# Shaping a minibinder for an ABC-three component protein

The target was ABC-three component system middle component 2, a protein from Coriobacteriia. Its binding site combined a helix, carrying both positively charged and hydrophobic side chains, with neighbouring strands.

Target sequence: MKTARVFNTTFEISLRVILLLDQADSGLDGQTIHAVDFIATYGKAFDISANSPNGDNPYMYCELGARETLTKRALRNLVVKGYVLPVATGRGFLYRTTFAGHRYALSLDTGYAEEYRKAAASALSLIQERGIESVISAIRKNAQRTTSIG

Starting minibinder, 85 residues: MDDLTPQEALQRIARIIADDGDGSPEGRALIQRAADAHPELREVVALIFEADKEPGKGRFDFSDEDEDEIFDAIFALRARLAAQQ

Folding the sequences together gives this model.
């Protein structure tokens, strides 16, 4: 199959976010959630090819900014539905699943959901190893390199 | 809204503004009644109506930054109200 999905709806992102939060041992801030989701969906393609097989992918980097906004909206919808709890800290909010959110995540038992869970767990491990600031910097550097073509 | 706790009213407000199309006159009236019934909600409700660029069109029209500010305020108030229990 050569066809790839080229966009993400708020609903599709909300399904991924509940899965990734259910993988996490602790609450995550919105920036981390966005980075994990990006790595789990696009970093897998990155990691598969040390030299990108198609070179630049400007559509992916256009999606980066749009996905950040959609991720925020997906989180808000999950909180409103009672699947995610925002926990106030001195630096903003951490988000974690509620019991209802955990049950919802378990109900998502498709082959895609299993593959996403694994990818999200790997992305979480990467962030734990390198630190979130280092990972976000690497993502932004890659985005700058490819958008310089126009 | 008069029958709801402040926490329940806040949750109802969050649902109204999160749903597509709930900028109806009915949704806006419910939000105003929540502020009238629950002084704790007045600041959040003020943020909602001040950020709404086209209040007569049946949809809330928030910029991304205004939406961020509104939901940050909602979540902070939710945490404060929960701590008072």

The binder met this site with helices 1 and 4. A script chose the changes, each time modifying the incumbent, the best design so far. All structures and outcomes came from computer prediction rather than laboratory measurement.

## Around the target helix

The first design made the change A14V in binder helix 1, where alanine had grazed the target's V80. Predicted affinity decreased sharply. No reliable bound arrangement emerged, possibly because the branched valine needed more room than the position offered.

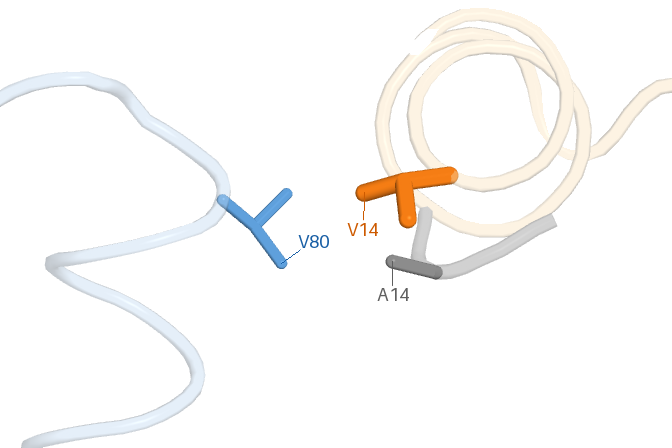
A14V beside target V80, with the old side chain in gray, the new one in orange and the target in blue. Here and below, any dashes link polar atoms that lie close in one sampled model; the description keeps to bonds found in a majority of the models.

D68Q replaced a helix 4 aspartate that formed salt bridges with the target's K72 and R76. The change was predicted to weaken binding greatly, and the binder could not be placed with confidence. Glutamine can form hydrogen bonds but is neutral, so the negative charge probably mattered against this basic patch.

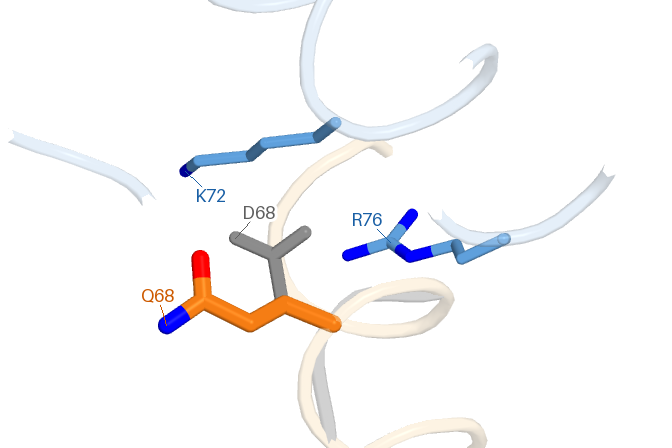
D68Q overlaid on the earlier pose, with target K72 and R76.

One turn along helix 4, D72E lengthened an acidic residue that brushed the target's F93. Predicted binding was essentially unchanged, and the change was not kept. Glutamate made the same faint contact, suggesting that neither acid contributed much there.

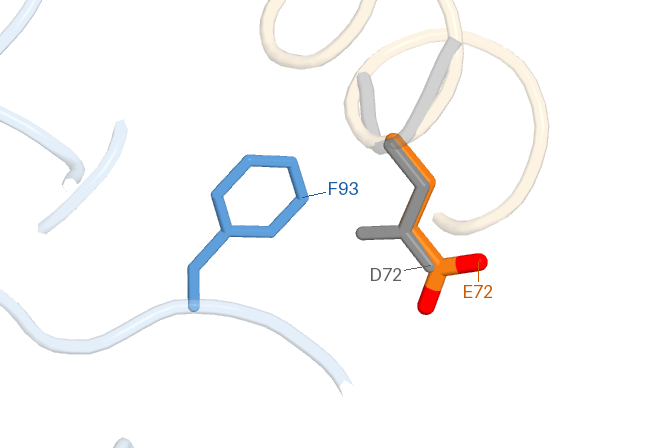
D72E near target F93.

D68W put tryptophan in place of the aspartate paired with the target's K72 and R76. This design was predicted to bind far more weakly. It had no dependable pose, and a broad aromatic ring was apparently no substitute for the charge.

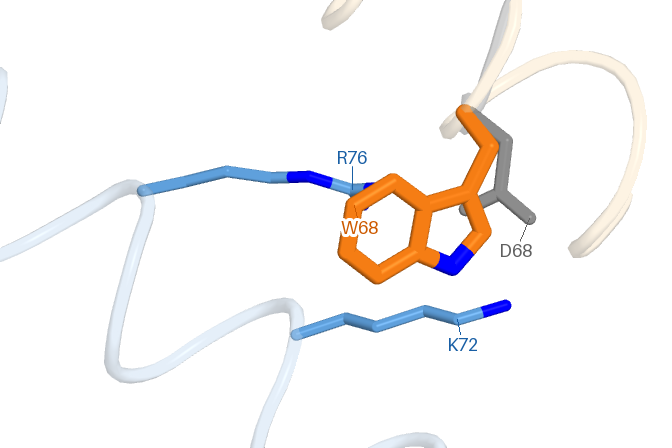
D68W overlaid on the earlier pose, with target K72 and R76.

In helix 1, R15V removed an arginine that lay against the target's V80 and hydrogen bonded to its backbone. Predicted affinity held about level, and the incumbent kept R15. Valine lost the hydrogen bond but still met V80, so nonpolar contact may have been enough at this position.

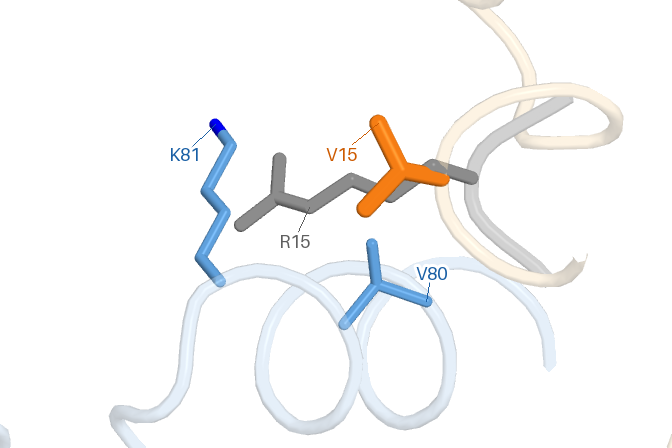
R15V with target V80 and K81.

D64E/D68F changed an aspartate that skimmed the target's T69, along with the one bridging to K72 and R76. Predicted binding was greatly reduced, leaving no trustworthy model of the complex. The earlier changes at binder position 68 made D68F the likelier cause, although this design could not separate the two.

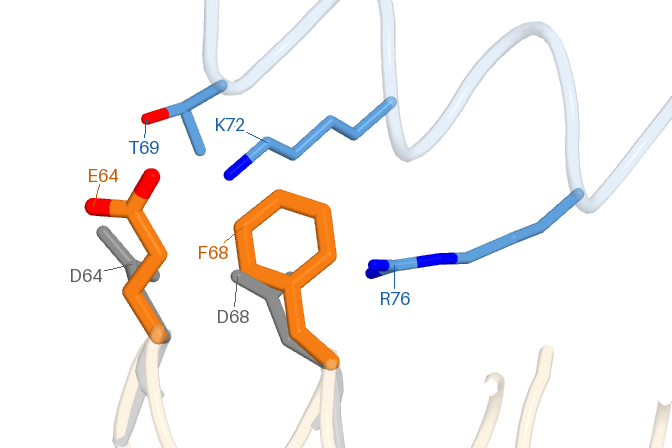
D64E/D68F overlaid on the earlier pose, with target T69, K72 and R76.

## Helix 1 and the hydrophobic patch

I17V trimmed a helix 1 isoleucine that had no consistent contact with the target. Predicted affinity increased, and this design became the incumbent. Valine had no lasting contact either, so the contacts did not explain the gain.

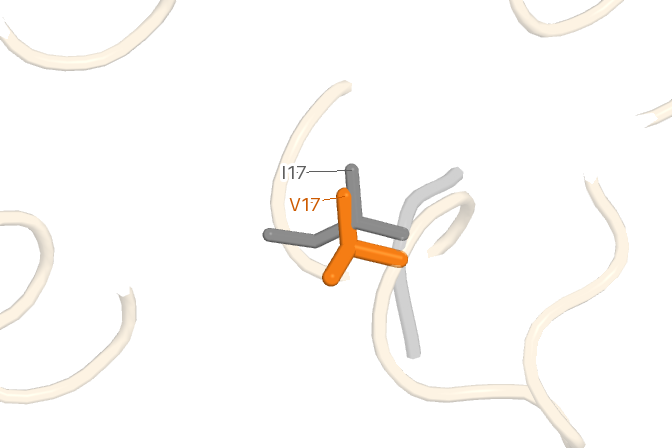
I17V in the binder, with no target residue near enough to draw.

A18L/R78M altered both binding helices. The binder's A18 had only just reached the target's N77 and V80, while its R78 had lightly touched L85 and P86. The pair was predicted to strengthen binding greatly, and both changes were carried forward with I17V.

L18 now rested on the target's V80, and M78 on V79 and P86. The binder's F75 also gained contact with target Y95, and its A82 with L85, while its D64 and E67 lost their salt bridges to R73. Better hydrophobic coverage plausibly outweighed those losses, though neither change could be credited alone.

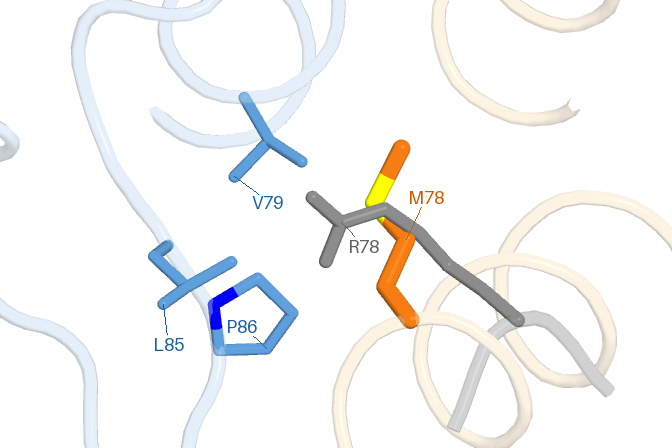
R78M with target V79, L85 and P86.

## The aromatic face of helix 4

F75D swapped in an acid for the phenylalanine lying across the target's R76, V79, P86 and Y95. Predicted affinity decreased steeply, and the binder's placement became uncertain. Even with R76 nearby, a short charged side chain was probably a poor match for this largely nonpolar surface.

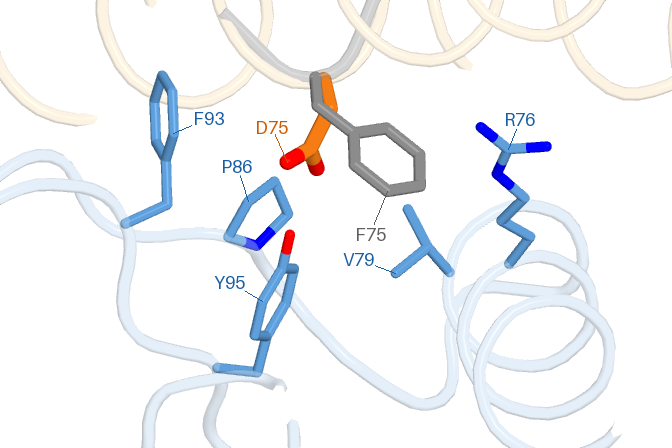
F75D overlaid on the earlier pose, with target R76, V79, P86, F93 and Y95.

F71R replaced the ring that leaned on the target's R76. The design was predicted to bind more weakly. Arginine still lay against R76, but the binder's D68 lost its salt bridge to K72. Adding positive charge beside an already basic patch may have unsettled the region.

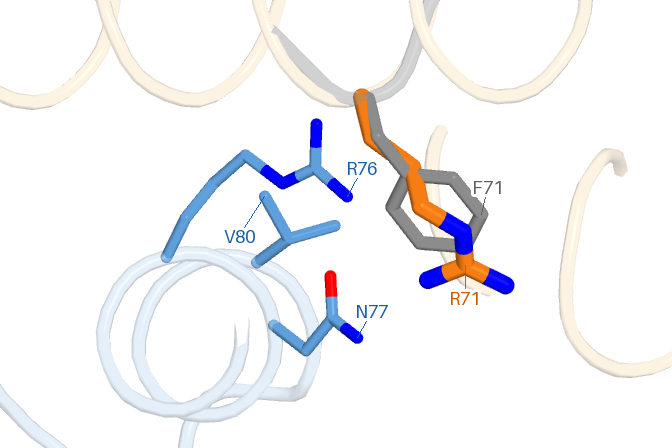
F71R with target R76, N77 and V80, the old binder overlaid on the new pose.

## Across both binding helices

A14W placed the largest side chain where alanine had glanced off the target's V80. Predicted binding was severely reduced. As with valine, no convincing complex formed in the model, which again suggested limited space.

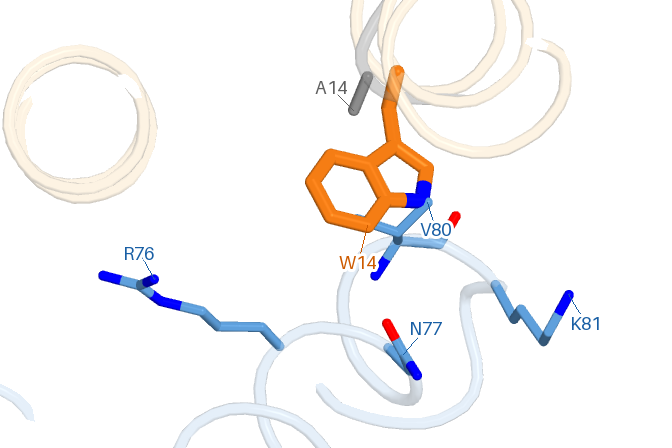
A14W overlaid on the earlier pose, with target R76, N77, V80 and K81.

With F75P, proline took the place of the ring covering the target's R76, V79, P86 and Y95. This was predicted to weaken binding drastically, and the pose was unresolved. Proline, like aspartate, removed the aromatic surface, and it may also have distorted helix 4 because it cannot donate a backbone hydrogen bond.

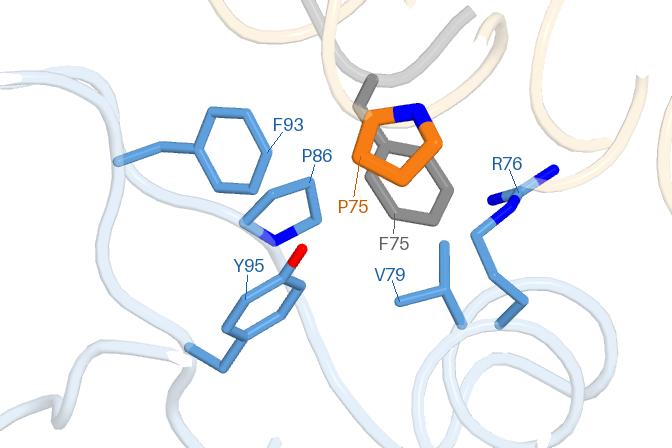
F75P with target R76, V79, P86, F93 and Y95.

A14L/A79V enlarged two binder alanines, the first at the edge of the target's V80 and the second nestled against V87 and A88. Predicted affinity decreased by a wide margin.

L14 pressed against V80, as the binder's F71 now did too. The new valine met A88 and F93 but left V87, and the binder's A82 lost L85. Extra bulk may have shifted helix 4 along the strands, but the changes were not tested separately.

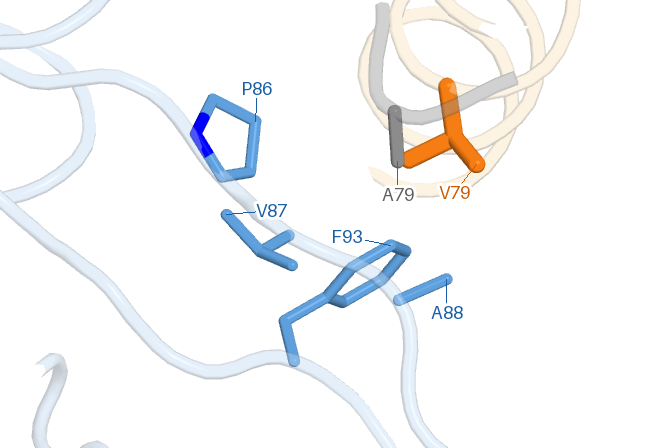
A79V with target P86, V87, A88 and F93.

Q11L/F71Q exchanged a glutamine that hydrogen bonded to the backbone of target V79 and V80, together with the ring resting on R76. The resulting design was predicted to bind much more weakly. It adopted a different pose, with L11 against the target's F11 and E12, and Q71 against K81. Leucine's side chain cannot hydrogen bond and glutamine lacks an aromatic face, so either loss might have released the original arrangement.

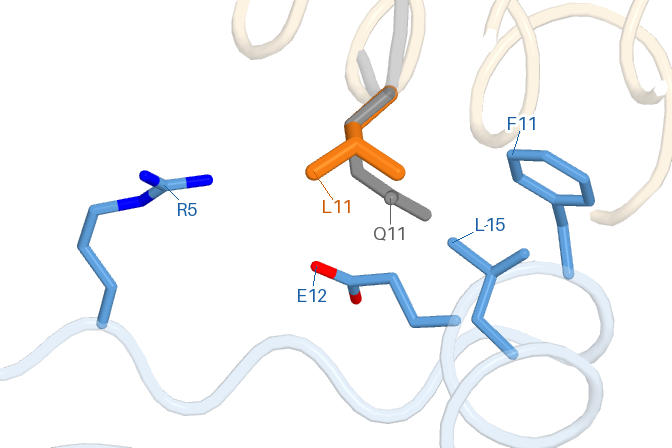
Q11L with target R5, F11, E12 and L15, the old binder overlaid on the new pose.

## Acidic residues at the rim and beyond

D19E extended a helix 1 aspartate that touched the target's V80 and formed a salt bridge with K81. Predicted binding was improved, making this the new incumbent. Glutamate kept the salt bridge and gave up the V80 contact. Its longer reach may have let the charges pair more comfortably.

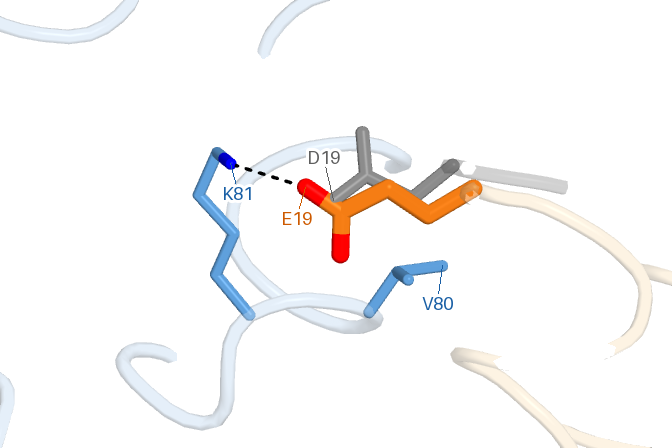
D19E with target V80 and K81.

E50A removed a charge from binder helix 3, at a position with no persistent target contact. Predicted affinity stayed about the same, and the change was not retained. Alanine likewise did not engage the target, consistent with a position outside the interface.

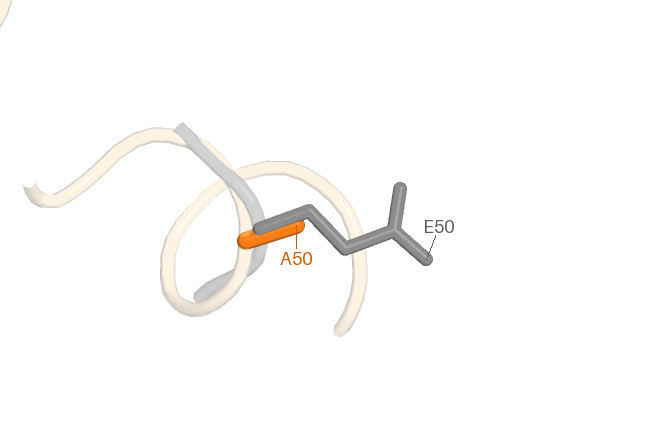
E50A in the binder, with no target residue near enough to draw.

## Around the target's V79

Q11T/F75Y shortened the glutamine bonded to the backbone of target V79 and V80, and added a hydroxyl to the ring that by then contacted R76, V79, P86, F93 and Y95. Together the changes were predicted to weaken binding greatly.

T11 only brushed V80, Y75 kept the ring's contacts except R76, and the binder's A76 lost F93. Threonine was probably too short for the backbone hydrogen bonds, and the hydroxyl may have displaced the ring, but their separate effects remained unknown.

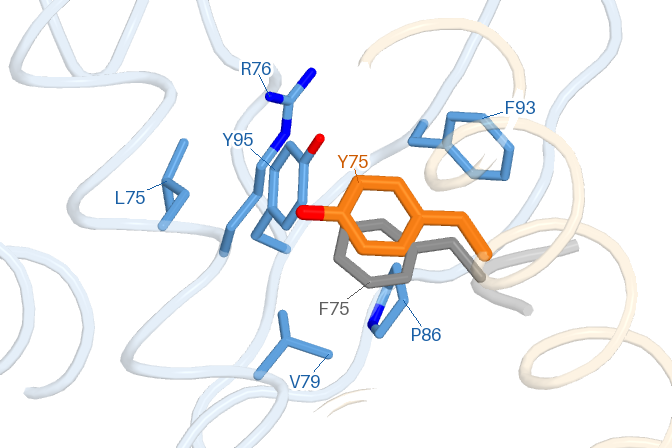
F75Y with target L75, R76, V79, P86, F93 and Y95.

## What the target wanted from a binder

The best design overall carried I17V/A18L/D19E/R78M. Its interface was modelled with confidence, and it was predicted to bind far more tightly than the starting design.

Final sequence: MDDLTPQEALQRIARIVLEDGDGSPEGRALIQRAADAHPELREVVALIFEADKEPGKGRFDFSDEDEDEIFDAIFALMARLAAQQ

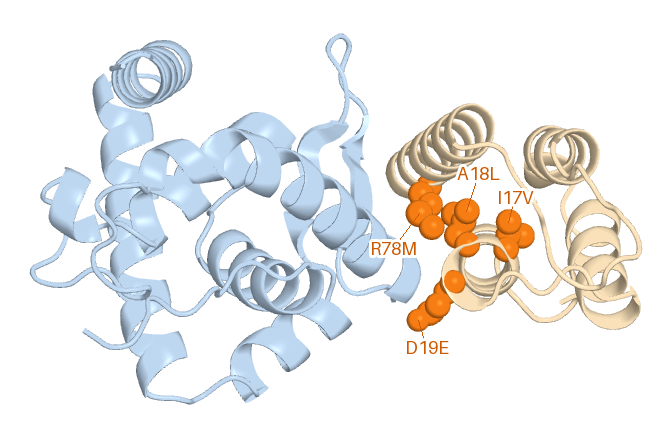
The whole final complex, with the target pale blue, the binder pale orange and side chains that differ from the start as orange spheres.

On binder helix 1, the predictions favored surrounding the target's V80: Q11 hydrogen bonding to the backbone, hydrophobic L18 against the side chain, and E19 reaching the adjacent K81. Position 15 accepted arginine or valine, position 14 did best as alanine, and valine was preferred at 17 for reasons the contacts did not reveal.

On helix 4, they favored an acidic D68 and an aromatic F71 facing the target's R76, with F75 spanning the surface between target helix and strands. Nonpolar M78, introduced together with L18, covered the target's V79 and P86, while the binder's small A76, A79 and A82 lay against the strands.

The predictions argued against adding bulk at binder position 14, removing the charge at 68, placing arginine at 71, or putting an acid or proline at 75. Replacing Q11 or enlarging A79 also looked risky, though that evidence came only from paired changes.